Swapping side chains on a minibinder for an AsnC-type protein

A phenylalanine, the only one in the site, sat at the end of a target strand with a helical surface nearby. The target was an HTH asnC-type domain-containing protein from Pseudomonadota, and the binder had 63 residues.

Target sequence: MNDLDRTDLKILRELAQDGRLGWRELAERINLTLTPTLRRVRRLEEEGYIQGYAARLDEGRLAGRMIAFVSVTLASQAEDVISRFEEQIALAPEVMSCFLMTGDADYSLRVVVRDLDDYHQFLTRTLTRIPGVAHIKSSFALKSILQRNAPPL

Starting binder: GLKMELYMRRDKRTGLVLTQVILVYKDLEIYINFGVETEAEARRVAMKFYEARLADVEEEERQ

A model of the two together, with the target as the first chain:
């Protein structure tokens, strides 16, 4: 059940654009006074619609400008093979996301590295050493076209 | 032993040589798809992946 009203949605839209927006300014934008604004924001946080606030970091300047999309297929679906794989992936800071997939591959990873030499080090140190990995397919993003940070509201 | 296949084509849209390196040893198959500006660079990069994997394979076989 979705209990969000129009004012709640406007709060979410405003905070998705600027999470450091002052509460007085937010209140003005949504046509409320400060107290009811804060009550709504705290409810949205408590109910999990707002999961937190964090800086947006320049991934390319800080970690590297090369993005690899990596598909991994495991040789078996045994619980220990799956658990081992997921544990090892969690330890690799180059892996920005890892999803269990419905398609031909079992997992899809987004990996950020500086260049191809850096990628082969990641491949060697992490993926090829995980027992039970059968296929690794890597492709590199040539250009970033679009990346959204918030859902449509 | 370690086997390598290499496939390349010039992509009209980007002007890059789109390259696929396939490395196979025992039960592990690795596919690397990348783009570089020249065929010579593609071969150089492919050989680096091959040499790195070969070093791992040789260490594994010593154990």
């Amino acid at each position: 059940m979705n209990d969000l009203d129009r004012t709640d949605l406007k709060i979410l839209r405003e905070l998705a654009q600027d999470g450091r927006l002052g509460w007085r300014e937010l209140a003005e934008r949504i046509n409320l006074t400060l107290t009811p604004t804060l009550r709504r924001v705290r409810r949205l946080e408590e109910e999990g619609y707002i999961q937190g606030y964090a800086a947006r970091l320049d991934e390319g300047r800080l970690a590297g400008r090369m993005i690899a999309f990596v598909s991994v297929t495991l040789a078996s679906q045994a619980e220990d093979v799956i658990s081992r794989f997921e544990e090892q992936i969690a330890l690799a800071p180059e892996v920005m996301s890892c999803f269990l997939m419905t398609g031909d591959a079992d997992y899809s990873l987004r990996v950020v590295v500086r260049d191809l030499d850096d990628y082969h080090q990641f491949l060697t140190r992490t993926l090829t050493r995980i027992p039970g990995v059968a296929h690794i397919k890597s492709s590199f993003a040539l250009k970033s076209i679009l990346q959204r940070n918030a859902p449509p509201l | 032993g370690l086997k390598m296949e290499l496939y390349m084509r010039r992509d009209k849209r980007t002007g890059l040589v789109l390259t696929q390196v396939i490395l196979v040893y025992k039960d592990l198959e690795i596919y690397i798809n990348f783009g570089v500006e020249t065929e010579a660079e593609a071969r150089r990069v492919a050989m680096k992946f091959y040499e790195a994997r070969l070093a791992d394979v040789e260490e594994e076989e010593r154990q």

All structures and binding outcomes here were computed, and none was measured. Residues numbered 116 and up belong to the target, lower ones to the binder. The binder's third strand paired with the target strand, while its helix faced the target's helical surface. Each round was compared with the template, meaning the best design so far.

Round 1 tried N33D/D56Q. N33, on the pairing strand, made backbone hydrogen bonds with S138 and F140, while helix residue D56 only grazed T124, T128 and R129. The pair was predicted to bind more tightly and became the template. D33 lost the F140 bond but formed a salt bridge with K137, and the longer Q56 hydrogen-bonded to T128 and the T124 backbone. Either could explain the gain.

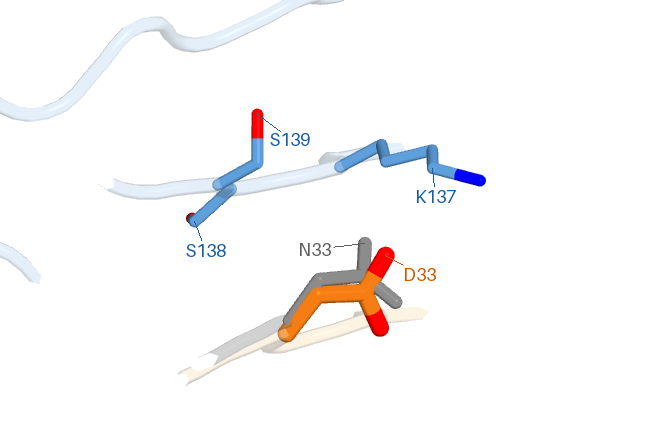
N33D beside target K137, S138 and S139, with the old side chain gray, the new one orange and target residues blue. Only one of the repeated predictions is pictured each time, with dashes for its possible hydrogen bonds; the text follows the consensus of the predictions, so the two can differ.

Round 2 tested E29D/F49W. Strand residue E29 paired with A134 and I136 and lay against H135; F49, in the helix, touched Y119, H120 and L123. The prediction was essentially level, so the template stayed. D29 kept the pairing without the H135 contact, and W49 settled on L116 and H120, with no evident benefit from its larger ring.

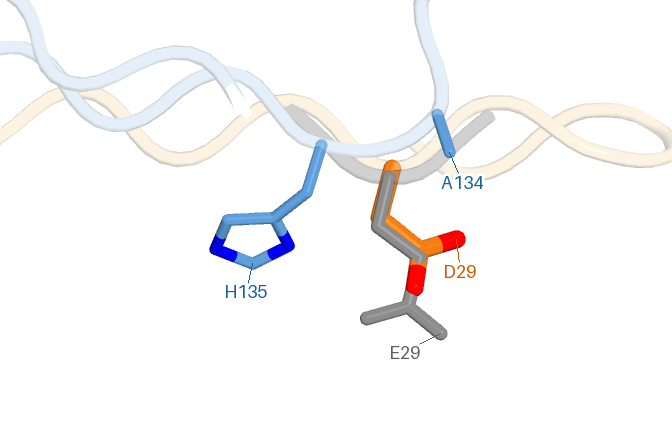
E29D with target A134 and H135.

Round 3 combined D27S/L28N/I30A/D33L. In the loop, D27 brushed V133 and A134, and L28 nestled among T128, V133, A134 and I136. I30 rested on I136, and D33 bridged to K137. By the model, this variant was far less likely to bind. It had no reliable placement, plausibly because hydrophobic packing and a salt bridge were removed together.

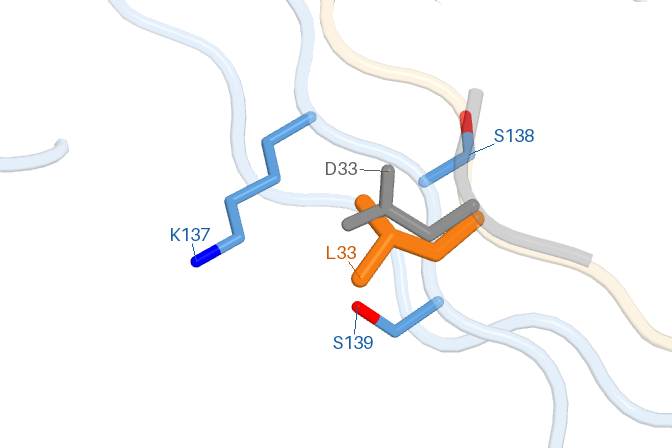
D33L with target K137, S138 and S139.

Round 4 made Y31A/K48L/Q56D. Strand residue Y31 covered H135 and K137, helix residue K48 paired with D117, and Q56 bonded to T124 and T128. The variant came out behind in the prediction. A31 kept its backbone bonds but lost H135, L48 found no lasting partner, and D56 merely rested on T124. Any of these losses could have contributed.

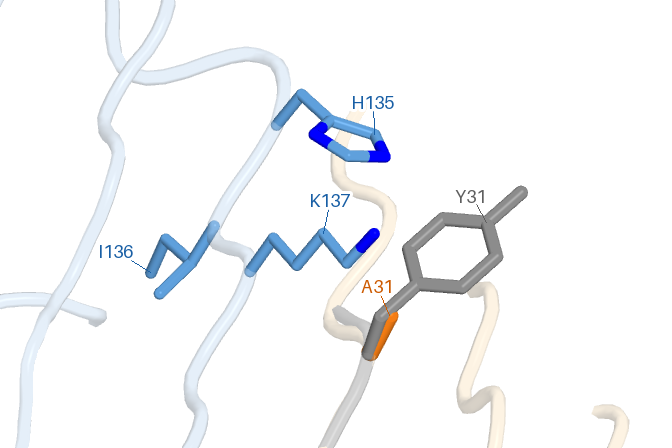
Y31A with target H135, I136 and K137.

Round 5 introduced L28V/E29D/A52L. L28 lay against I136 and its neighbours, E29 touched H135, and helix residue A52 scarcely reached H120 and T124. Predicted binding was weaker. V28 only skimmed V133 and A134, D29 kept its contacts, and L52 leaned on H120. The shortened loop side chain was a reasonable suspect, though it was not tested alone.

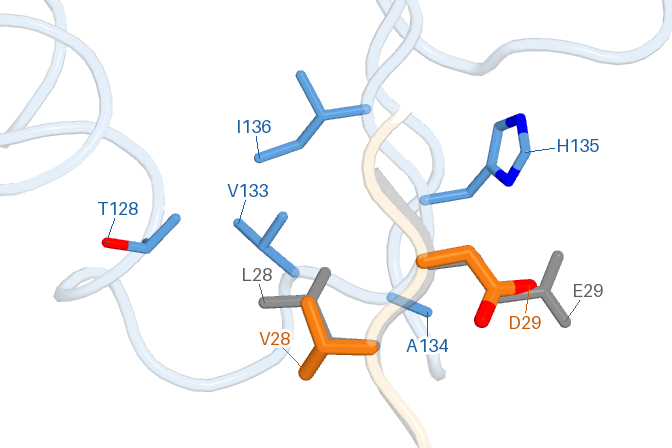
E29D and L28V with target T128, V133, A134, H135 and I136.

Round 6 was E29W alone, at the strand position lying over H135. It came out ahead in the prediction and was carried forward. W29 had the same partners as the glutamate, so the contacts did not explain the gain, although a broad indole might cover the histidine better.

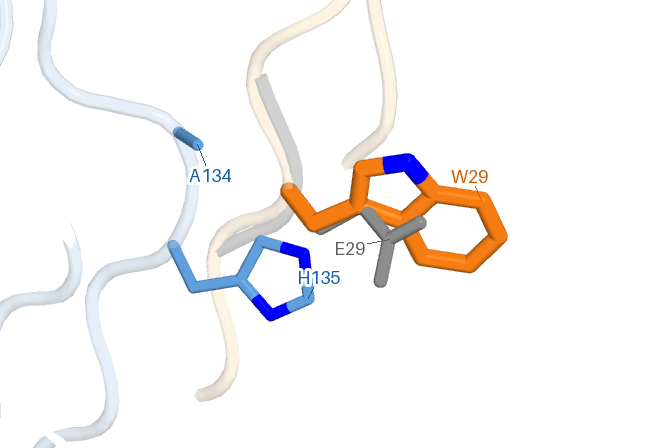
E29W with target A134 and H135.

Round 7 tried V45R, replacing a helix valine that touched L116. The model found it about as likely to bind, and the template was retained. R45 kept L116 and added a salt bridge to D117, while K48 lost its packing there. An extra exposed charge pair may have been worth little.

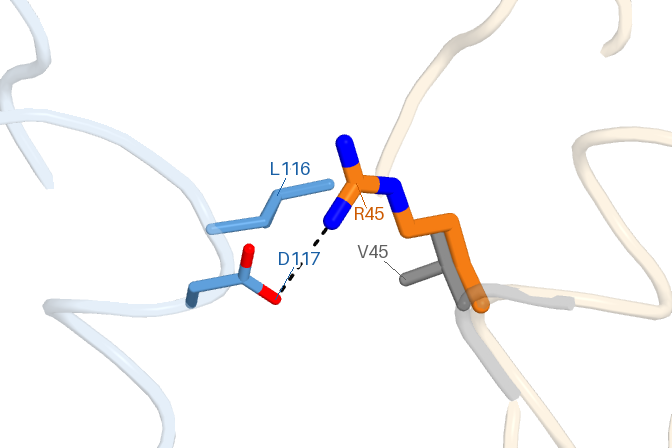
V45R with target L116 and D117.

Round 8 brought L18F/D27N/G35A/K48D. L18, on the second strand, and G35, on the third, had no consistent contacts; D27 grazed A134, and K48 bridged to D117. The set was predicted to bind more tightly and became the template. F18 took over from L16 on L142, with A35 just reaching it, and N27 changed little. D48 put a negative charge near D117, so the new hydrophobic contact may have outweighed a repulsion.

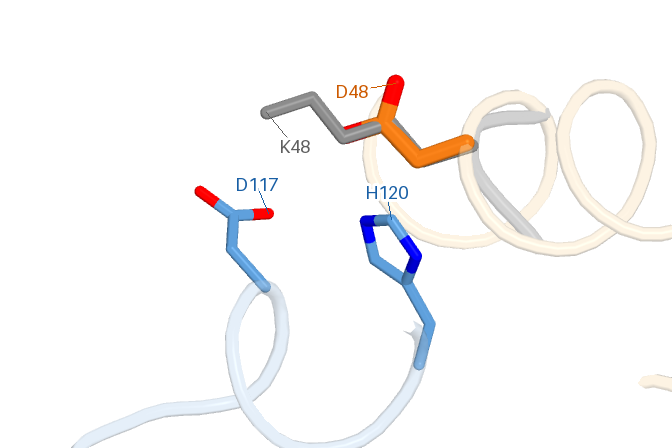
K48D with target D117 and H120.

Round 9 tested Y25G/V45R/D48K. Loop residue Y25 had no regular partner, V45 touched L116, and D48 sat near D117. The model rated the result more likely to bind, and all three swaps were kept. R45 and K48 both formed salt bridges with D117, K48 also lay on H120, and G25 made no steady contact. Since V45R alone had been neutral, reversing the charge at 48 was a plausible cause.

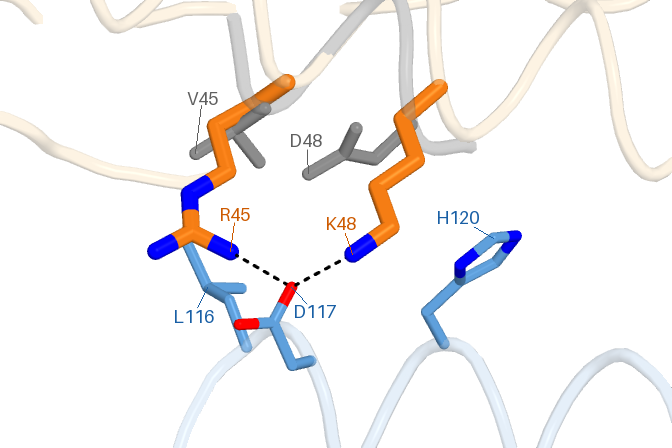
D48K and V45R with target L116, D117 and H120.

Round 10 made K48M/Q56K, replacing the lysine on D117 and H120 and the glutamine bonded to T124 and T128. This pair fell behind in the prediction. M48 kept H120 but could not form a salt bridge, and K56 lost the hydrogen bonds while bringing positive charge near R129. Both probably suited the local charges less well.

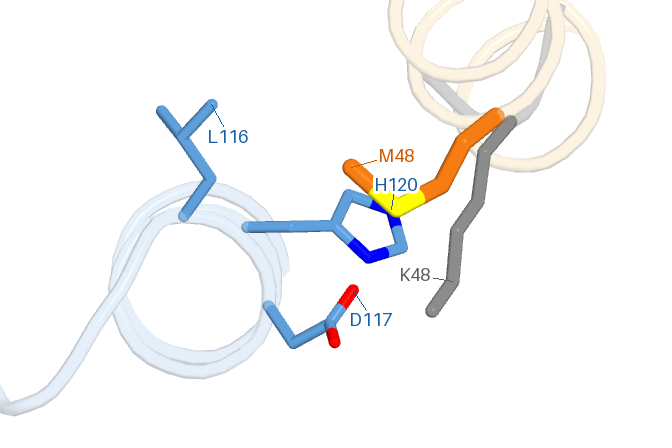
K48M with target L116, D117 and H120.

Round 11 combined F18I/D33S/Q56H. F18 touched L142, D33 contacted S138 and S139, no longer bridging to K137, and Q56 held the threonines. The variant was predicted to bind more weakly. I18 still reached L142, S33 added a backbone bond to F140, and H56 switched to packing on T128 and R129, hydrogen-bonding to the latter. Elsewhere I32 slipped off F140 and L28 off H135, so the new contacts may not have repaid the lost ones.

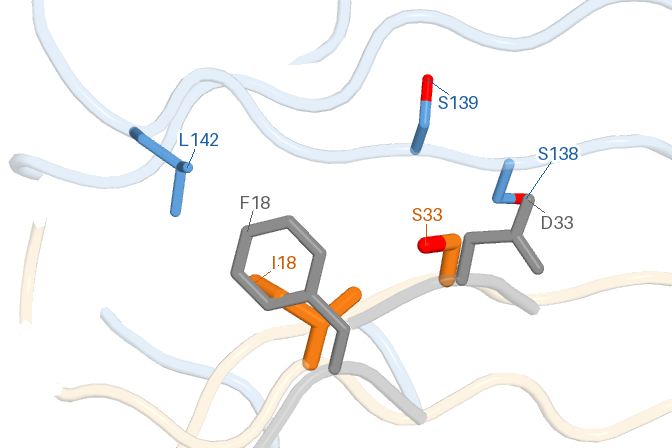
D33S and F18I with target S138, S139 and L142.

Round 12 tried Y31W/A52S. Y31 lay on K137 and A52 on H120. Tighter binding was predicted, making this the new template. W31 spanned H135 and K137, while the S52 hydroxyl could hydrogen-bond to H120 and T124. Wider coverage and a small polar side chain both seemed to fit, but their effects were not separated.

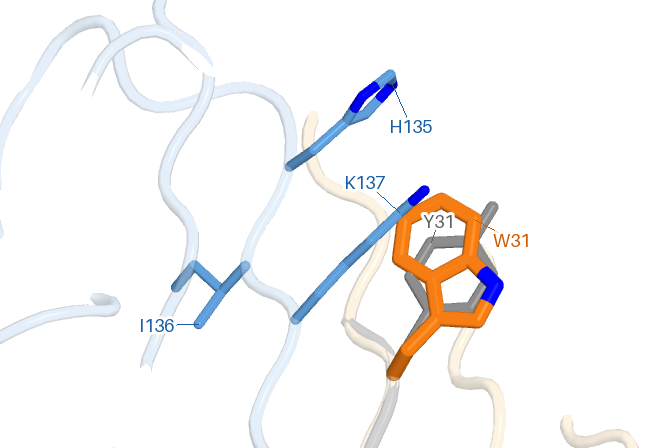
Y31W with target H135, I136 and K137.

Round 13 tested N27G/W29E/W31Y/S52A. N27 grazed V133 and A134, both tryptophans touched H135, and S52 bonded to H120 and T124. By the model, binding became less likely. G27 and E29 kept the same partners, but Y31 lost H135 and A52 lost the hydrogen bonds. The drop was consistent with undoing rounds 6 and 12.

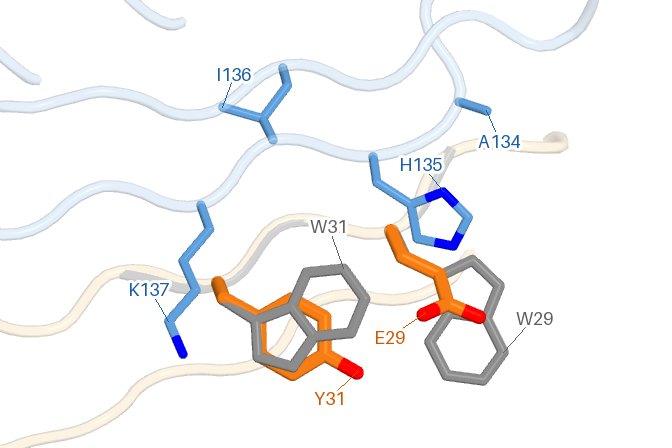
W31Y and W29E with target A134, H135, I136 and K137.

Round 14 was R45I, at the arginine touching L116 and bridging to D117. Predicted binding hardly moved, and R45 stayed. I45 retained L116 without the salt bridge, and S52 lost its bond to T124. As in round 7, the charge at 45 appeared dispensable.

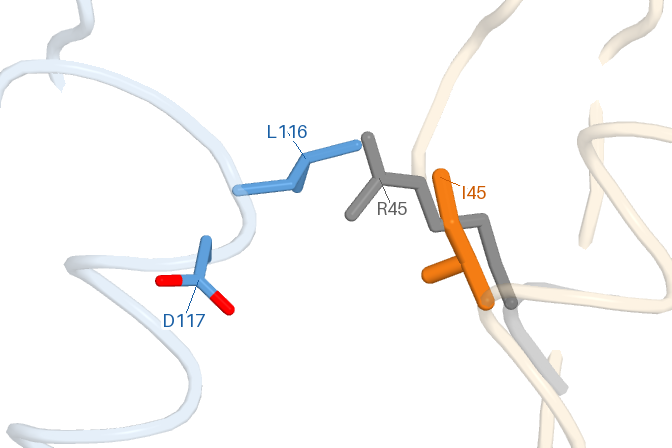
R45I with target L116 and D117.

Round 15 made I30T/D33N on the pairing strand, where I30 rested on I136 and D33 met S138 and S139. The variant finished far behind in the prediction, with no trustworthy bound structure. Asparagine had been tolerated at 33 in the starting design, which cast more suspicion on placing polar threonine against hydrophobic I136.

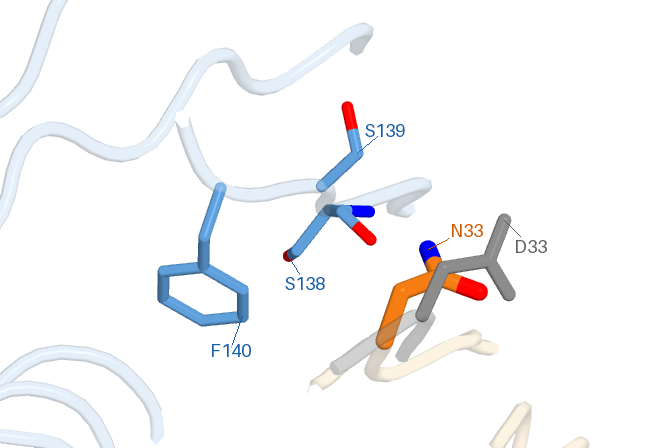
D33N, laid onto the earlier design's pose, with target S138, S139 and F140.

Round 16 tried I32A/F34L. Both strand residues pressed on F140, and F34 also reached L116. This variant was much less likely to bind, by the model, which could not dock it with confidence. Shrinking both side chains probably left too little hydrophobic surface around F140.

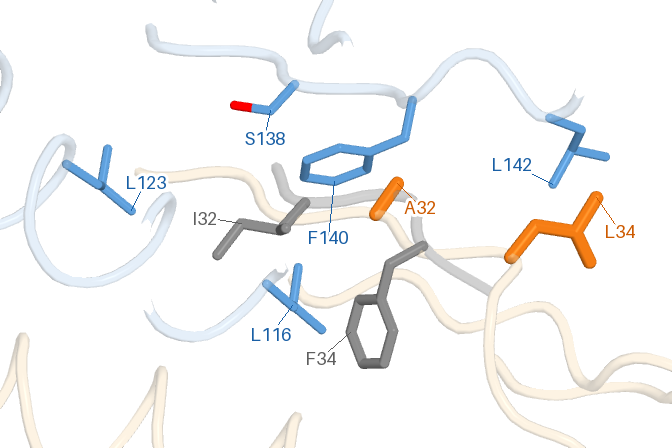
I32A and F34L, laid onto the earlier design's pose, with target L116, L123, S138, F140 and L142.

Round 17 combined L28V/I30V/I32V/A35R. L28 touched T128 and V133 through I136, I30 met I136, I32 met F140, and A35 grazed L142. Predicted binding was far weaker. V28 kept only V133 and I136, V30 and V32 retained their partners and added L123 and S138 respectively, and R35 took F18's place on L142. Despite those contacts, the smaller valines may have filled the interface less snugly.

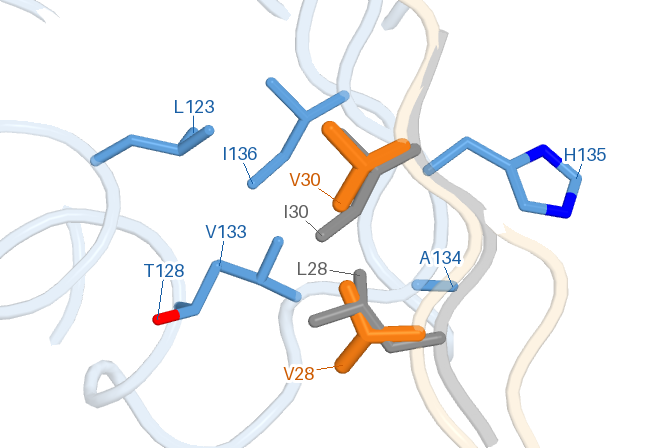
L28V and I30V with target L123, T128, V133, A134, H135 and I136.

Round 18 tested F18M/R53L. F18 sat on L142, and helix residue R53 only brushed T128. The pair came out behind in the prediction. L53 gained packing on T124 and T128, but M18 nearly lost L142, L28 left H135 and I136, and F49 left L116. Those losses probably outweighed the gain.

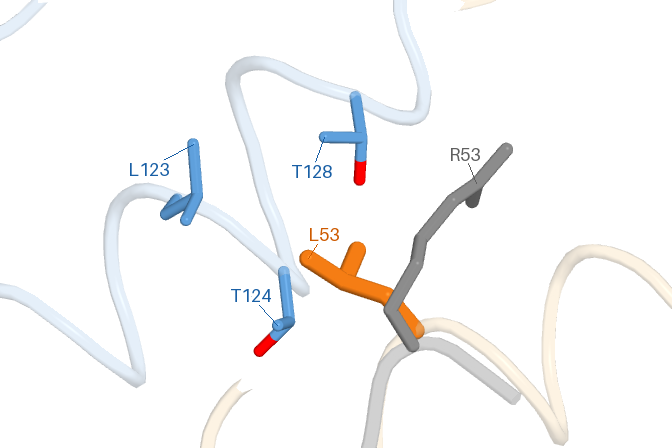
R53L with target L123, T124 and T128.

The best design overall was the round 12 template, which came out far ahead of the start in the prediction and had a confidently modelled interface. It carried L18F/Y25G/D27N/E29W/Y31W/N33D/G35A/V45R/A52S/D56Q.

Final binder: GLKMELYMRRDKRTGLVFTQVILVGKNLWIWIDFAVETEAEARRRAMKFYESRLAQVEEEERQ

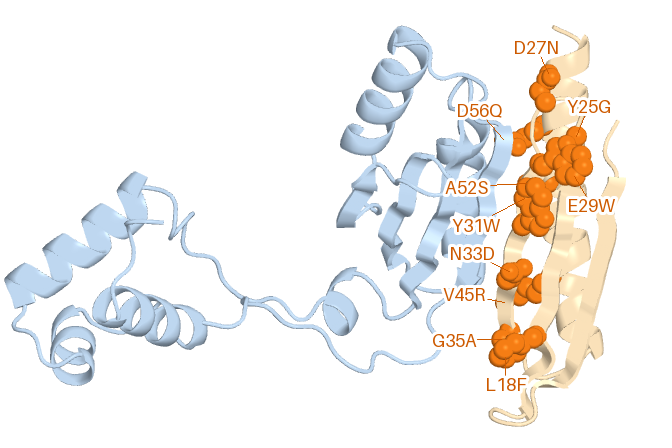
The final complex, with the target pale blue, the binder pale orange and side chains that differ from the start as orange spheres.

For this target, the predictions favored a binder strand paired with A134, I136 and S138 and carrying full-sized hydrophobic side chains: L28 and I30 against I136, and I32 and F34 against F140. On the strand's other face, they favored tryptophans at 29 and 31 over H135 and K137, with aspartate retained at 33. F18 covered L142.

Along the helix, the preferred pattern was F49 against L116, H120 and L123, a positive K48 beside D117, and neutral hydrogen bonders at 52 and 56 for H120, T124 and T128. Position 45 accepted valine, isoleucine or arginine. The predictions argued most strongly against small or polar replacements at 28, 30, 32 and 34, and more tentatively against like charges near D117 or R129. Most of these preferences came from grouped swaps; only E29W improved the prediction in isolation.